# Mutating an antibody Fv against a Rhizobium sigma-70 region 4 protein

The target is an RNA polymerase sigma-70 region 4 domain-containing protein from Rhizobium.

Target sequence (residues cited without a prefix): MTASKASRNVVIERKRREGATLAALAEEFGVSQSTISQILAKQEKNRRAIKRRLEAPLRRVTKPYGGQ

Starting Fv (heavy chain H: and light chain L:, each numbered sequentially): VH: QVQLLESGGKLVKPGGSLRLSCAASGFTFSDYYMIWIRQAPGKGLEWISYINKDGSEIIYADSLMGRFTISRDNAKNSLYLQMNSLRTEDTAVYYCARAPPLDMDESDRIRIILHWGQGTLVTVSS VL: DIVMTQSPLSLPVTPGEPASISCRSSQSLLNSNGNNNLEWYLQKPGQSPQLLIYLASMRLSGVPDRFSGSGSGTDFTLKISRVEAEDAGVYYCMQSTQLPLTFGGGTKVEIK

Here is the predicted structure of the unmutated complex.
């Protein structure tokens, strides 16, 4: 994925978090709503995979913040 | 549970040598890259060295000027830092840390540091 | 090397009030997969650093939801919505894009 596509997709994700609808994003970025949905799903899947790999030991260990 | 326990920090004179150890438990040590990071008293954090799973790829911070050697013994679940020609500016708490493998099947070659040891203090003073 | 610049250096806060910490990088931390390789750590007095936020905005499980990270590219912010006494310590941002891994200079949060 090119750097310009990565920048576009980050902006799409940010605006979605801020409340933009799929229709509004599709219009702004000149792509279908299906394309917007696919972009968001791929980014969410990627971040979930990273979270699983990074945090797997914590699921079996006590709290990492506010200890005794 | 993941545990990293550094040892070997002590007072040494400038020009001296010291070997630090980090004992790992609670995970498959040989599956992970390992890192040394240091913190001078009252100062910020400085990455100093990185070693891959089998020790075939090792990277040092340029500031070390070839004076330190990182190594690992996967049979003993241990990470080492050999420090030579020590200077007063090497005075710091030394942390070992675990990093995800560079060869993770994900496009981000992520070097997020989740697990740190408690640190061991090295003091270099006349 | 990527230079990380934090502000402020010191941040005294009354309990229950918000806090905001800025981190800037000399190069973009956005990778080709749309993730910003920026982490936030807290070092409580007498402790090792602990991870709070990774990939700029992902809160580590177990970290209270009063912590939030935002930003992209070169400008990043850590916010604490209602500071508590246990939040005292030094906060560091770190870039994880490339070696050498580099840290911001730290922000000391003190509770009054």
């Amino acid at each position: 994925m090119t750097a310009s596509k990565a920048s576009r997709n980050v902006v799409i994700e940010r605006k979605r978090r801020e409340g933009a609808t799929l229709a509004a994003l599709a219009e702004e970025f000149g792509v279908s709503q299906s394309t917007i949905s696919q972009i968001l799903a791929k980014q969410e899947k990627n971040r979930r995979a990273i979270k699983r790999r990074l945090e797997a030991p914590l699921r079996r260990v006590t709290k990492p913040y506010g200890g005794q | 549970q993941v545990q990293l326990l550094e040892s070997g920090g002590k007072l040494v004179k400038p020009g001296g040598s010291l070997r630090l150890s980090c004992a790992a438990s609670g995970f498959t040590f040989s599956d992970y890259y390992m890192i040394w990071i240091r913190q001078a008293p009252g100062k910020g954090l400085e990455w100093i060295s990185y070693i891959n799973k089998d020790g075939s790829e090792i990277i040092y911070a340029d500031s070390l000027m070839g004076r330190f050697t990182i190594s690992r013994d996967n049979a003993k679940n241990s990470l080492y830092l050999q420090m030579n020609s020590l200077r007063t500016e090497d005075t710091a708490v030394y942390y070992c840390a675990r990093a995800p493998p560079l060869d993770m099947d994900e496009s981000d070659r992520i070097r997020i540091i989740l697990h740190w040891g408690q640190g061991t203090l090295v003091t270099v003073s006349s | 090397d990527i230079v990380m610049t934090q502000s402020p250096l010191s941040l005294p806060v009354t309990p229950g009030e918000p806090a905001s910490i800025s981190c800037r990088s000399s190069q973009s931390l956005l990778n080709s997969n749309g993730n910003n390789n920026l982490e936030w750590y807290l070092q409580k007095p007498g402790q090792s650093p602990q991870l709070l936020i990774y990939l700029a905005s992902m809160r580590l499980s177990g970290v209270p939801d009063r912590f939030s990270g935002s930003g992209s590219g070169t400008d990043f912010t850590l916010k604490i919505s209602r500071v508590e006494a246990e939040d005292a310590g030094v906060y560091y941002c770190m870039q994880s894009t490339q070696l050498p891994l580099t840290f911001g200079g730290g922000t000391k949060v003190e509770i009054k």

All structures and binding outcomes here are computed predictions, untested by experiment.

## H:L114→W / L:G34→S / L:Y54→L / L:L60→S

In the starting design, H:L114 of CDR-H3 rests against target L54 and L58, and L:G34 of CDR-L1 makes a backbone hydrogen bond to R47. Framework residue L:Y54 contacts K51 and L54 and hydrogen-bonds to E55, while L:L60 of CDR-L2 lies against E55 and L58.

The mutant is predicted to weaken binding greatly, so the starting design remains the current lead. No reliable pose emerges. Losing the tyrosine's hydrogen bond and the packing of L:L60 could contribute, but the four effects cannot be separated.

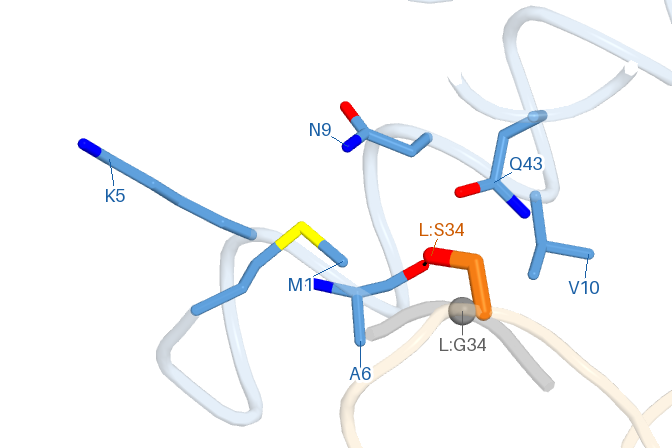
L:G34→S, with the old residue in gray, the new one in orange, and target residues including A6, N9 and Q43 in blue. Only one of the repeated predictions is pictured each time, with dashes for its possible hydrogen bonds; the discussion ignores those that don't recur across predictions.

## H:R98→E / L:S32→G

H:R98, at the base of CDR-H3, only grazes P57, and L:S32 in CDR-L1 brushes M1 and A6.

Affinity is expected to stay about the same, and neither mutation is kept. The glutamate finds no lasting partner, and the glycine retains the same faint contacts. Both positions appear peripheral to this interface.

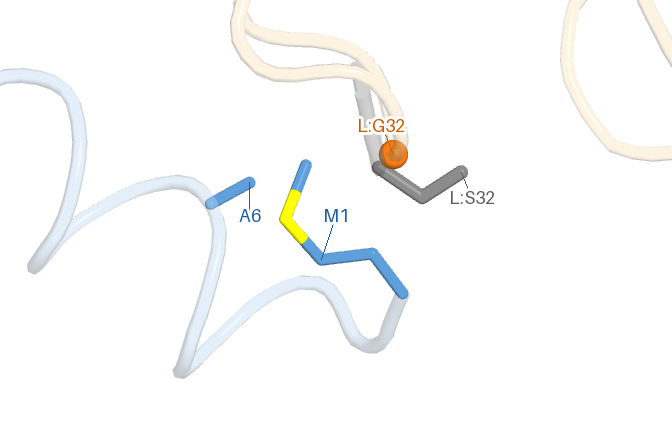
L:S32→G with target M1 and A6.

## L:G34→E / L:L60→V

L:G34, whose backbone bonds to R47, gains an acidic side chain. L:L60, which contacts E55 and L58, becomes shorter and β-branched.

The pair is expected to reduce affinity and is discarded. The complex cannot be modelled with confidence. Valine may reach the target less well than leucine, but this mutant alone cannot show which change is responsible.

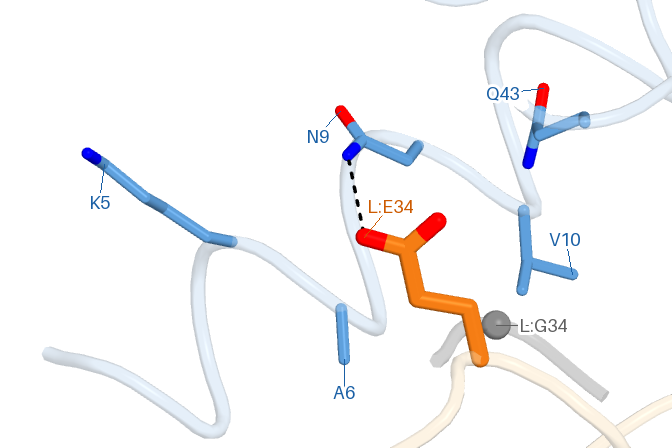
L:G34→E with target K5, A6, N9, V10 and Q43.

## H:L102→Q / H:L114→R / L:L30→V / L:S57→T

H:L114 contacts L54 and L58, and L:L30 in CDR-L1 covers A6, S7 and V10. Neither H:L102 in CDR-H3 nor L:S57 in CDR-L2 touches the target consistently.

Together these mutations are predicted to strengthen binding, and the mutant becomes the current lead. H:R114 still lies against L54 and now hydrogen-bonds to its backbone. L:V30 keeps A6 and V10, L:T57 brushes R17 and R47, and H:Q102 has no steady partner. Elsewhere, L:S72 bonds to R14, the L:N33 backbone bonds to N46, and the L:G34 backbone switches from R47 to Q43.

Arginine plausibly suits its site because its aliphatic stem can pack while its tip donates a hydrogen bond, although no single mutation can take the credit.

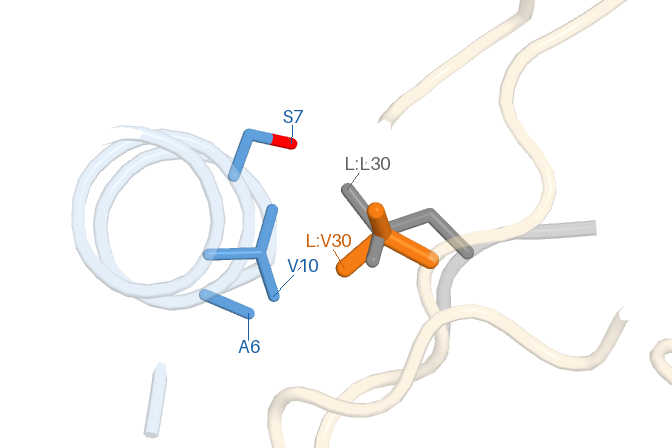
L:L30→V with target A6, S7 and V10.

## H:D103→K / L:G34→T / L:Y54→E / L:S61→H

H:D103 in CDR-H3 grazes R53, and the L:G34 backbone bonds to Q43. L:Y54 rests on L54 and E55, and both it and L:S61 of CDR-L2 hydrogen-bond to E55.

A large reduction in affinity is expected, so the current lead stands. With no trustworthy pose, charge repulsion is only a hypothesis: the mutant would place a glutamate near E55 and a lysine near R53.

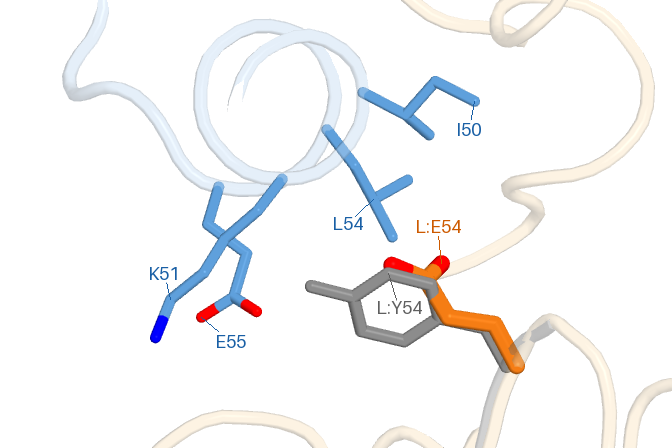
L:Y54→E, overlaid on the earlier design's pose, with target I50, K51, L54 and E55.

## H:M104→E / L:N31→I

H:M104 in CDR-H3 has no stable target contact in the current lead, and L:N31 in CDR-L1 just reaches A6.

This combination is predicted to weaken binding and is dropped. The new residues engage the target no more than the old ones. H:E106 gains a salt bridge to R53, but L:N33 loses its backbone bond to N46, which suggests an indirect disturbance of CDR-L1.

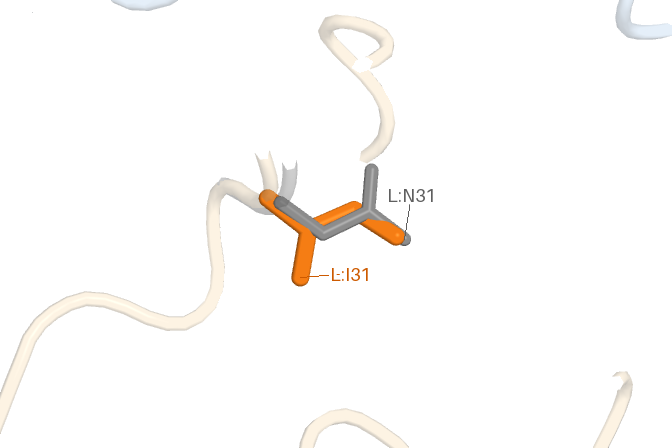
L:N31→I, with no target residue near enough to draw.

## H:R114→L / L:V30→L / L:N36→T / L:T57→S

Three positions revert to their starting residues: H:R114, which contacts L54 and bonds to its backbone; L:V30, which covers A6 and V10; and L:T57, which brushes R17 and R47. L:N36 in CDR-L1 grazes V10.

The changes are expected to reduce affinity, and none is retained. H:L114 contacts L54 without the hydrogen bond, L:L30 meets only S7, and L:T36 and L:S57 remain marginal. H:I112 loses L54, and the backbone bonds from L:N33 and L:G34 disappear. New links from H:D108 to R53 and from L:R59 to K51 apparently do not compensate. This supports the three earlier mutations as a group, though L:N36→T clouds the comparison.

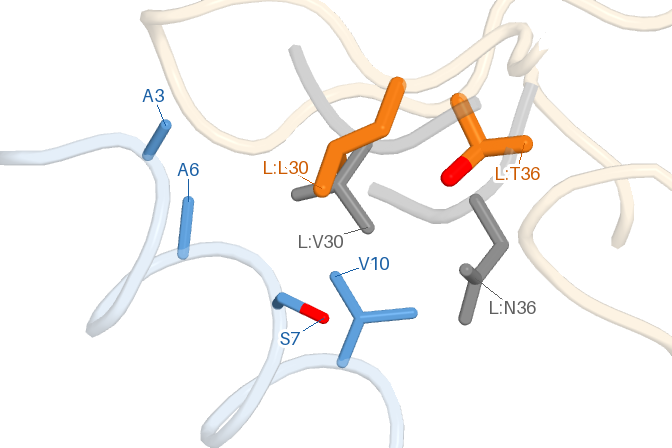
L:V30→L and L:N36→T with target A3, A6, S7 and V10.

## H:I112→N / L:Y54→W

H:I112 in CDR-H3 and L:Y54 both lean on target L54, and the tyrosine also hydrogen-bonds to E55.

Binding is predicted to weaken, leaving the current lead in place. No dependable pose is found. Asparagine is a poor partner for a leucine, and tryptophan is bulkier than tyrosine and lacks its hydroxyl, so either could be the cause.

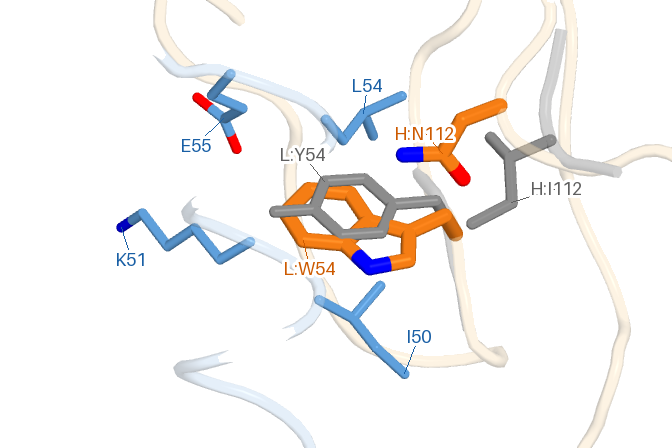
L:Y54→W and H:I112→N, overlaid on the earlier design's pose, with target I50, K51, L54 and E55.

## H:D103→P / L:G34→E

H:D103 makes only glancing contact with R53, and L:G34 reaches Q43 through its backbone alone.

This mutant is expected to enhance affinity and takes over as the current lead. H:P103 settles against R53. L:E34 contacts A6, N9 and Q43 and hydrogen-bonds to the latter two, while L:S72 adds packing against R14.

Glutamate seems well suited to bridging these two target amides, though the proline may share the credit. Since L:G34→E is tolerated here, L:L60→V becomes the likelier cause of their earlier joint loss, allowing for the different background.

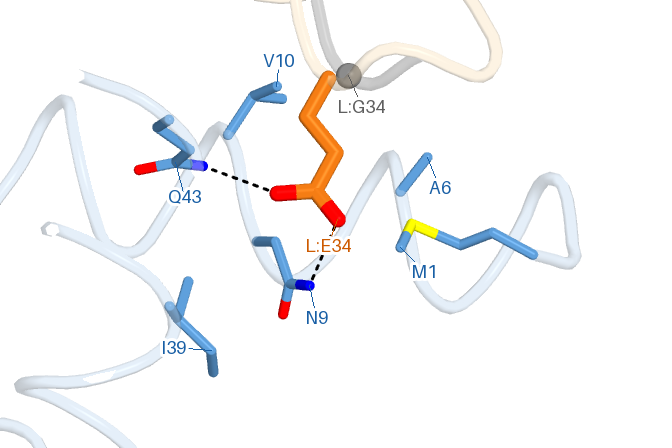
L:G34→E with target residues including A6, N9, I39 and Q43.

## L:S32→K

L:S32 sits in CDR-L1 and now has no persistent contact with the target.

Lysine here is predicted to strengthen binding, and it joins the current lead. It makes no steady contact either, so the contacts do not explain the gain.

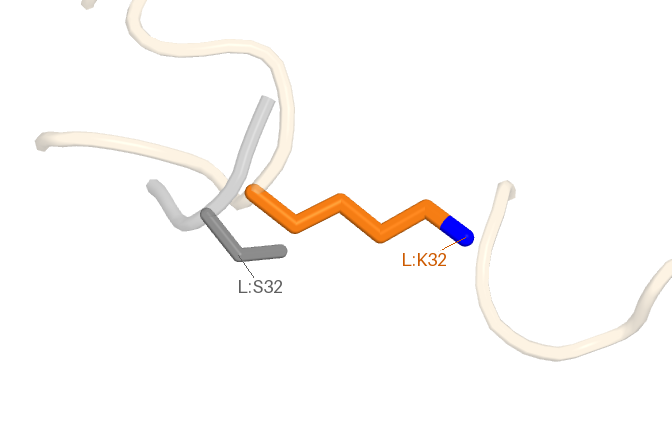
L:S32→K, with no target residue close enough to show.

## L:L55→E

L:L55 in CDR-L2 lies against R47 and I50.

The mutation is expected to reduce affinity sharply and is rejected. No convincing pose results. Although glutamate could in principle pair with R47, the likely problem is that it replaces a hydrophobic contact with a charge beside I50, where shedding water would be costly.

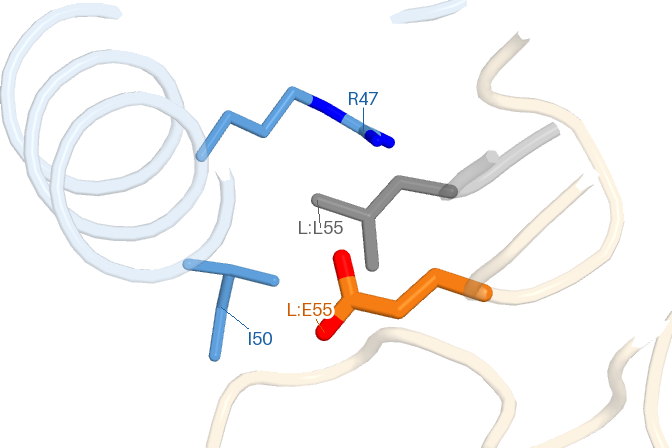
L:L55→E with target R47 and I50.

## H:P103→Q / H:R114→F / L:E34→M / L:S61→R

All four residues engage the target. H:P103 contacts R53, H:R114 holds L54, L:E34 bridges N9 and Q43, and L:S61 hydrogen-bonds to E55.

Much weaker binding is predicted, and the current lead is unchanged. H:Q103 lets go of R53, H:F114 moves to L58, and L:M34 rests on S7 and V10 without hydrogen bonds. H:Q102 loses a backbone bond to R53, L:V30 loses A6, and L:S72 loses its bond to R14.

L:R61 does form a salt bridge with E55, while L:K44 reaches Y65 and L:T57 bonds to R47. The losses around CDR-H3 and CDR-L1 probably outweigh these gains.

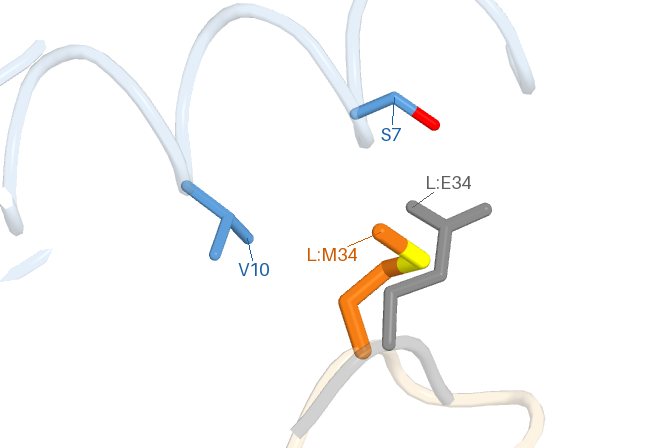
L:E34→M, with the old binder overlaid on the new pose, beside target S7 and V10.

## L:N31→S

In the current lead, L:N31 of CDR-L1 only skims N46.

Shortening it is expected to reduce affinity, so the asparagine stays. The serine grazes A6, and the neighbors rearrange: L:N33 trades packing against N46 for a backbone bond, while L:E34 and L:N35 lose hydrogen bonds to Q43. L:N31 may help shape the loop, which would also fit the earlier mutant carrying isoleucine here.

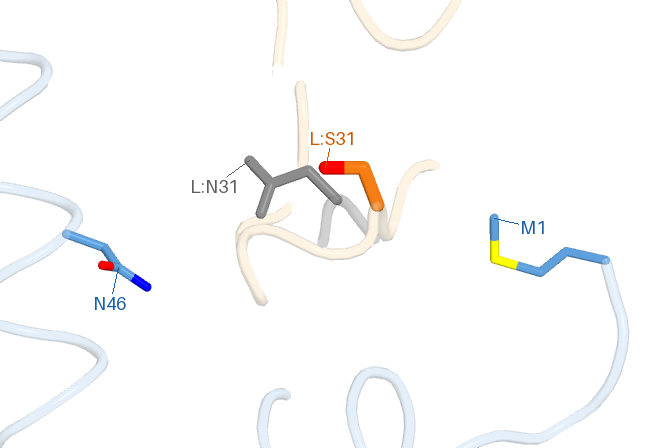
L:N31→S with target M1 and N46.

## H:Y32→L

H:Y32 in CDR-H1 makes faint contact with L58.

Predicted binding hardly changes, and the mutation is not adopted. The leucine fits against L58, and H:T28 gains packing and hydrogen bonds with R59. Extra contacts with this stretch of the target seem to add little.

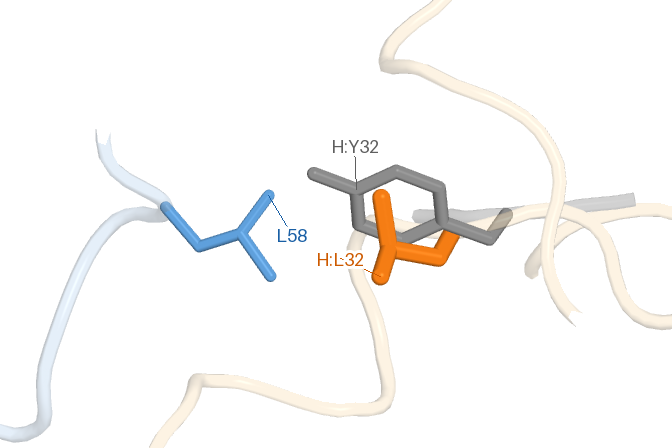
H:Y32→L with target L58.

## L:L60→R

L:L60 in CDR-L2 rests against E55.

Arginine is predicted to weaken binding severely, and leucine is retained. The mutant cannot be placed reliably on the target, despite offering a charge opposite to that of E55. The mutants carrying serine or valine here also fared worse, so the site may depend on leucine's particular size and nonpolar shape.

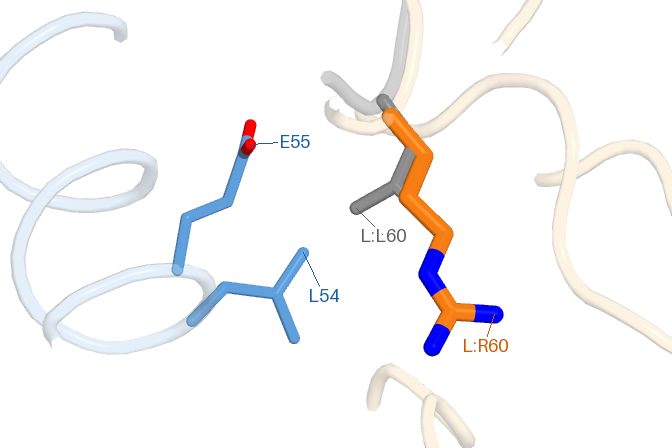
L:L60→R, overlaid on the earlier design's pose, with target L54 and E55.

## L:S61→R

L:S61 in CDR-L2 hydrogen-bonds to E55 through both backbone and side chain.

Essentially unchanged affinity is expected, and serine stays. Arginine preserves the backbone bond and adds packing, a salt bridge and a bond to the backbone of E55. The cost of ordering and desolvating a long side chain may cancel these gains. The large loss in the earlier mutant containing L:S61→R therefore probably comes from its other three mutations.

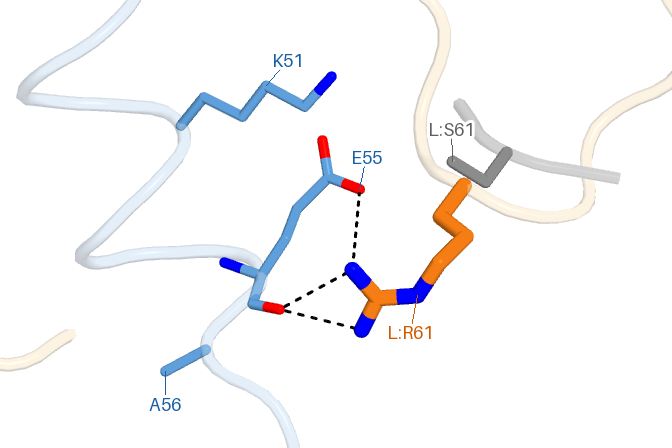
L:S61→R with target K51, E55 and A56.

## The resulting design and what the target wants

The best design carries H:L102→Q / H:D103→P / H:L114→R / L:L30→V / L:S32→K / L:G34→E / L:S57→T. It is predicted to bind far more strongly than the starting Fv, and its interface is modelled with moderate confidence.

Final sequence: VH: QVQLLESGGKLVKPGGSLRLSCAASGFTFSDYYMIWIRQAPGKGLEWISYINKDGSEIIYADSLMGRFTISRDNAKNSLYLQMNSLRTEDTAVYYCARAPPQPMDESDRIRIIRHWGQGTLVTVSS VL: DIVMTQSPLSLPVTPGEPASISCRSSQSLVNKNENNNLEWYLQKPGQSPQLLIYLATMRLSGVPDRFSGSGSGTDFTLKISRVEAEDAGVYYCMQSTQLPLTFGGGTKVEIK

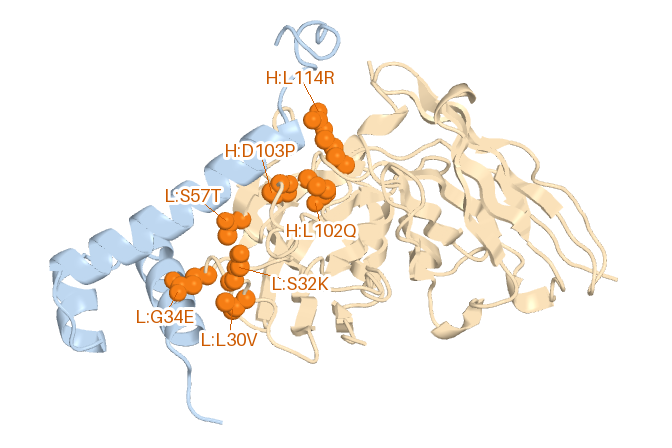
The final complex, with the target in pale blue, the binder in pale orange, and side chains that differ from the start as orange spheres.

The predictions favor nonpolar packing along the target's helical face from R47 to E55. Leucine is preferred at L:L55 and L:L60, where single mutations give the clearest evidence. L:M58, H:I110 and H:I112 extend this surface, and L:Y54 combines an aromatic ring with a hydrogen bond to E55. At L:S61, serine and arginine serve about equally in bonding to E55. In CDR-H3, the favored combination sets H:P103 against R53 and lets H:R114 bond to the backbone of L54, although neither is tested alone.

For CDR-L1, the models favor a compact hydrophobic L:V30 against A6 and V10, with polar L:E34 and L:N35 bonding to N9, Q43, N46 and R47. Framework L:S72 adds a bond to R14. L:N31 and L:K32 are also preferred, despite having little direct contact.

The predictions argue against replacing either CDR-L2 leucine with a charged residue merely because an opposite charge lies nearby. Every mutant that replaces L:Y54 or L:N31 also fares worse, and extra contacts toward L58, R59 and Y65 bring no evident gain in predicted affinity.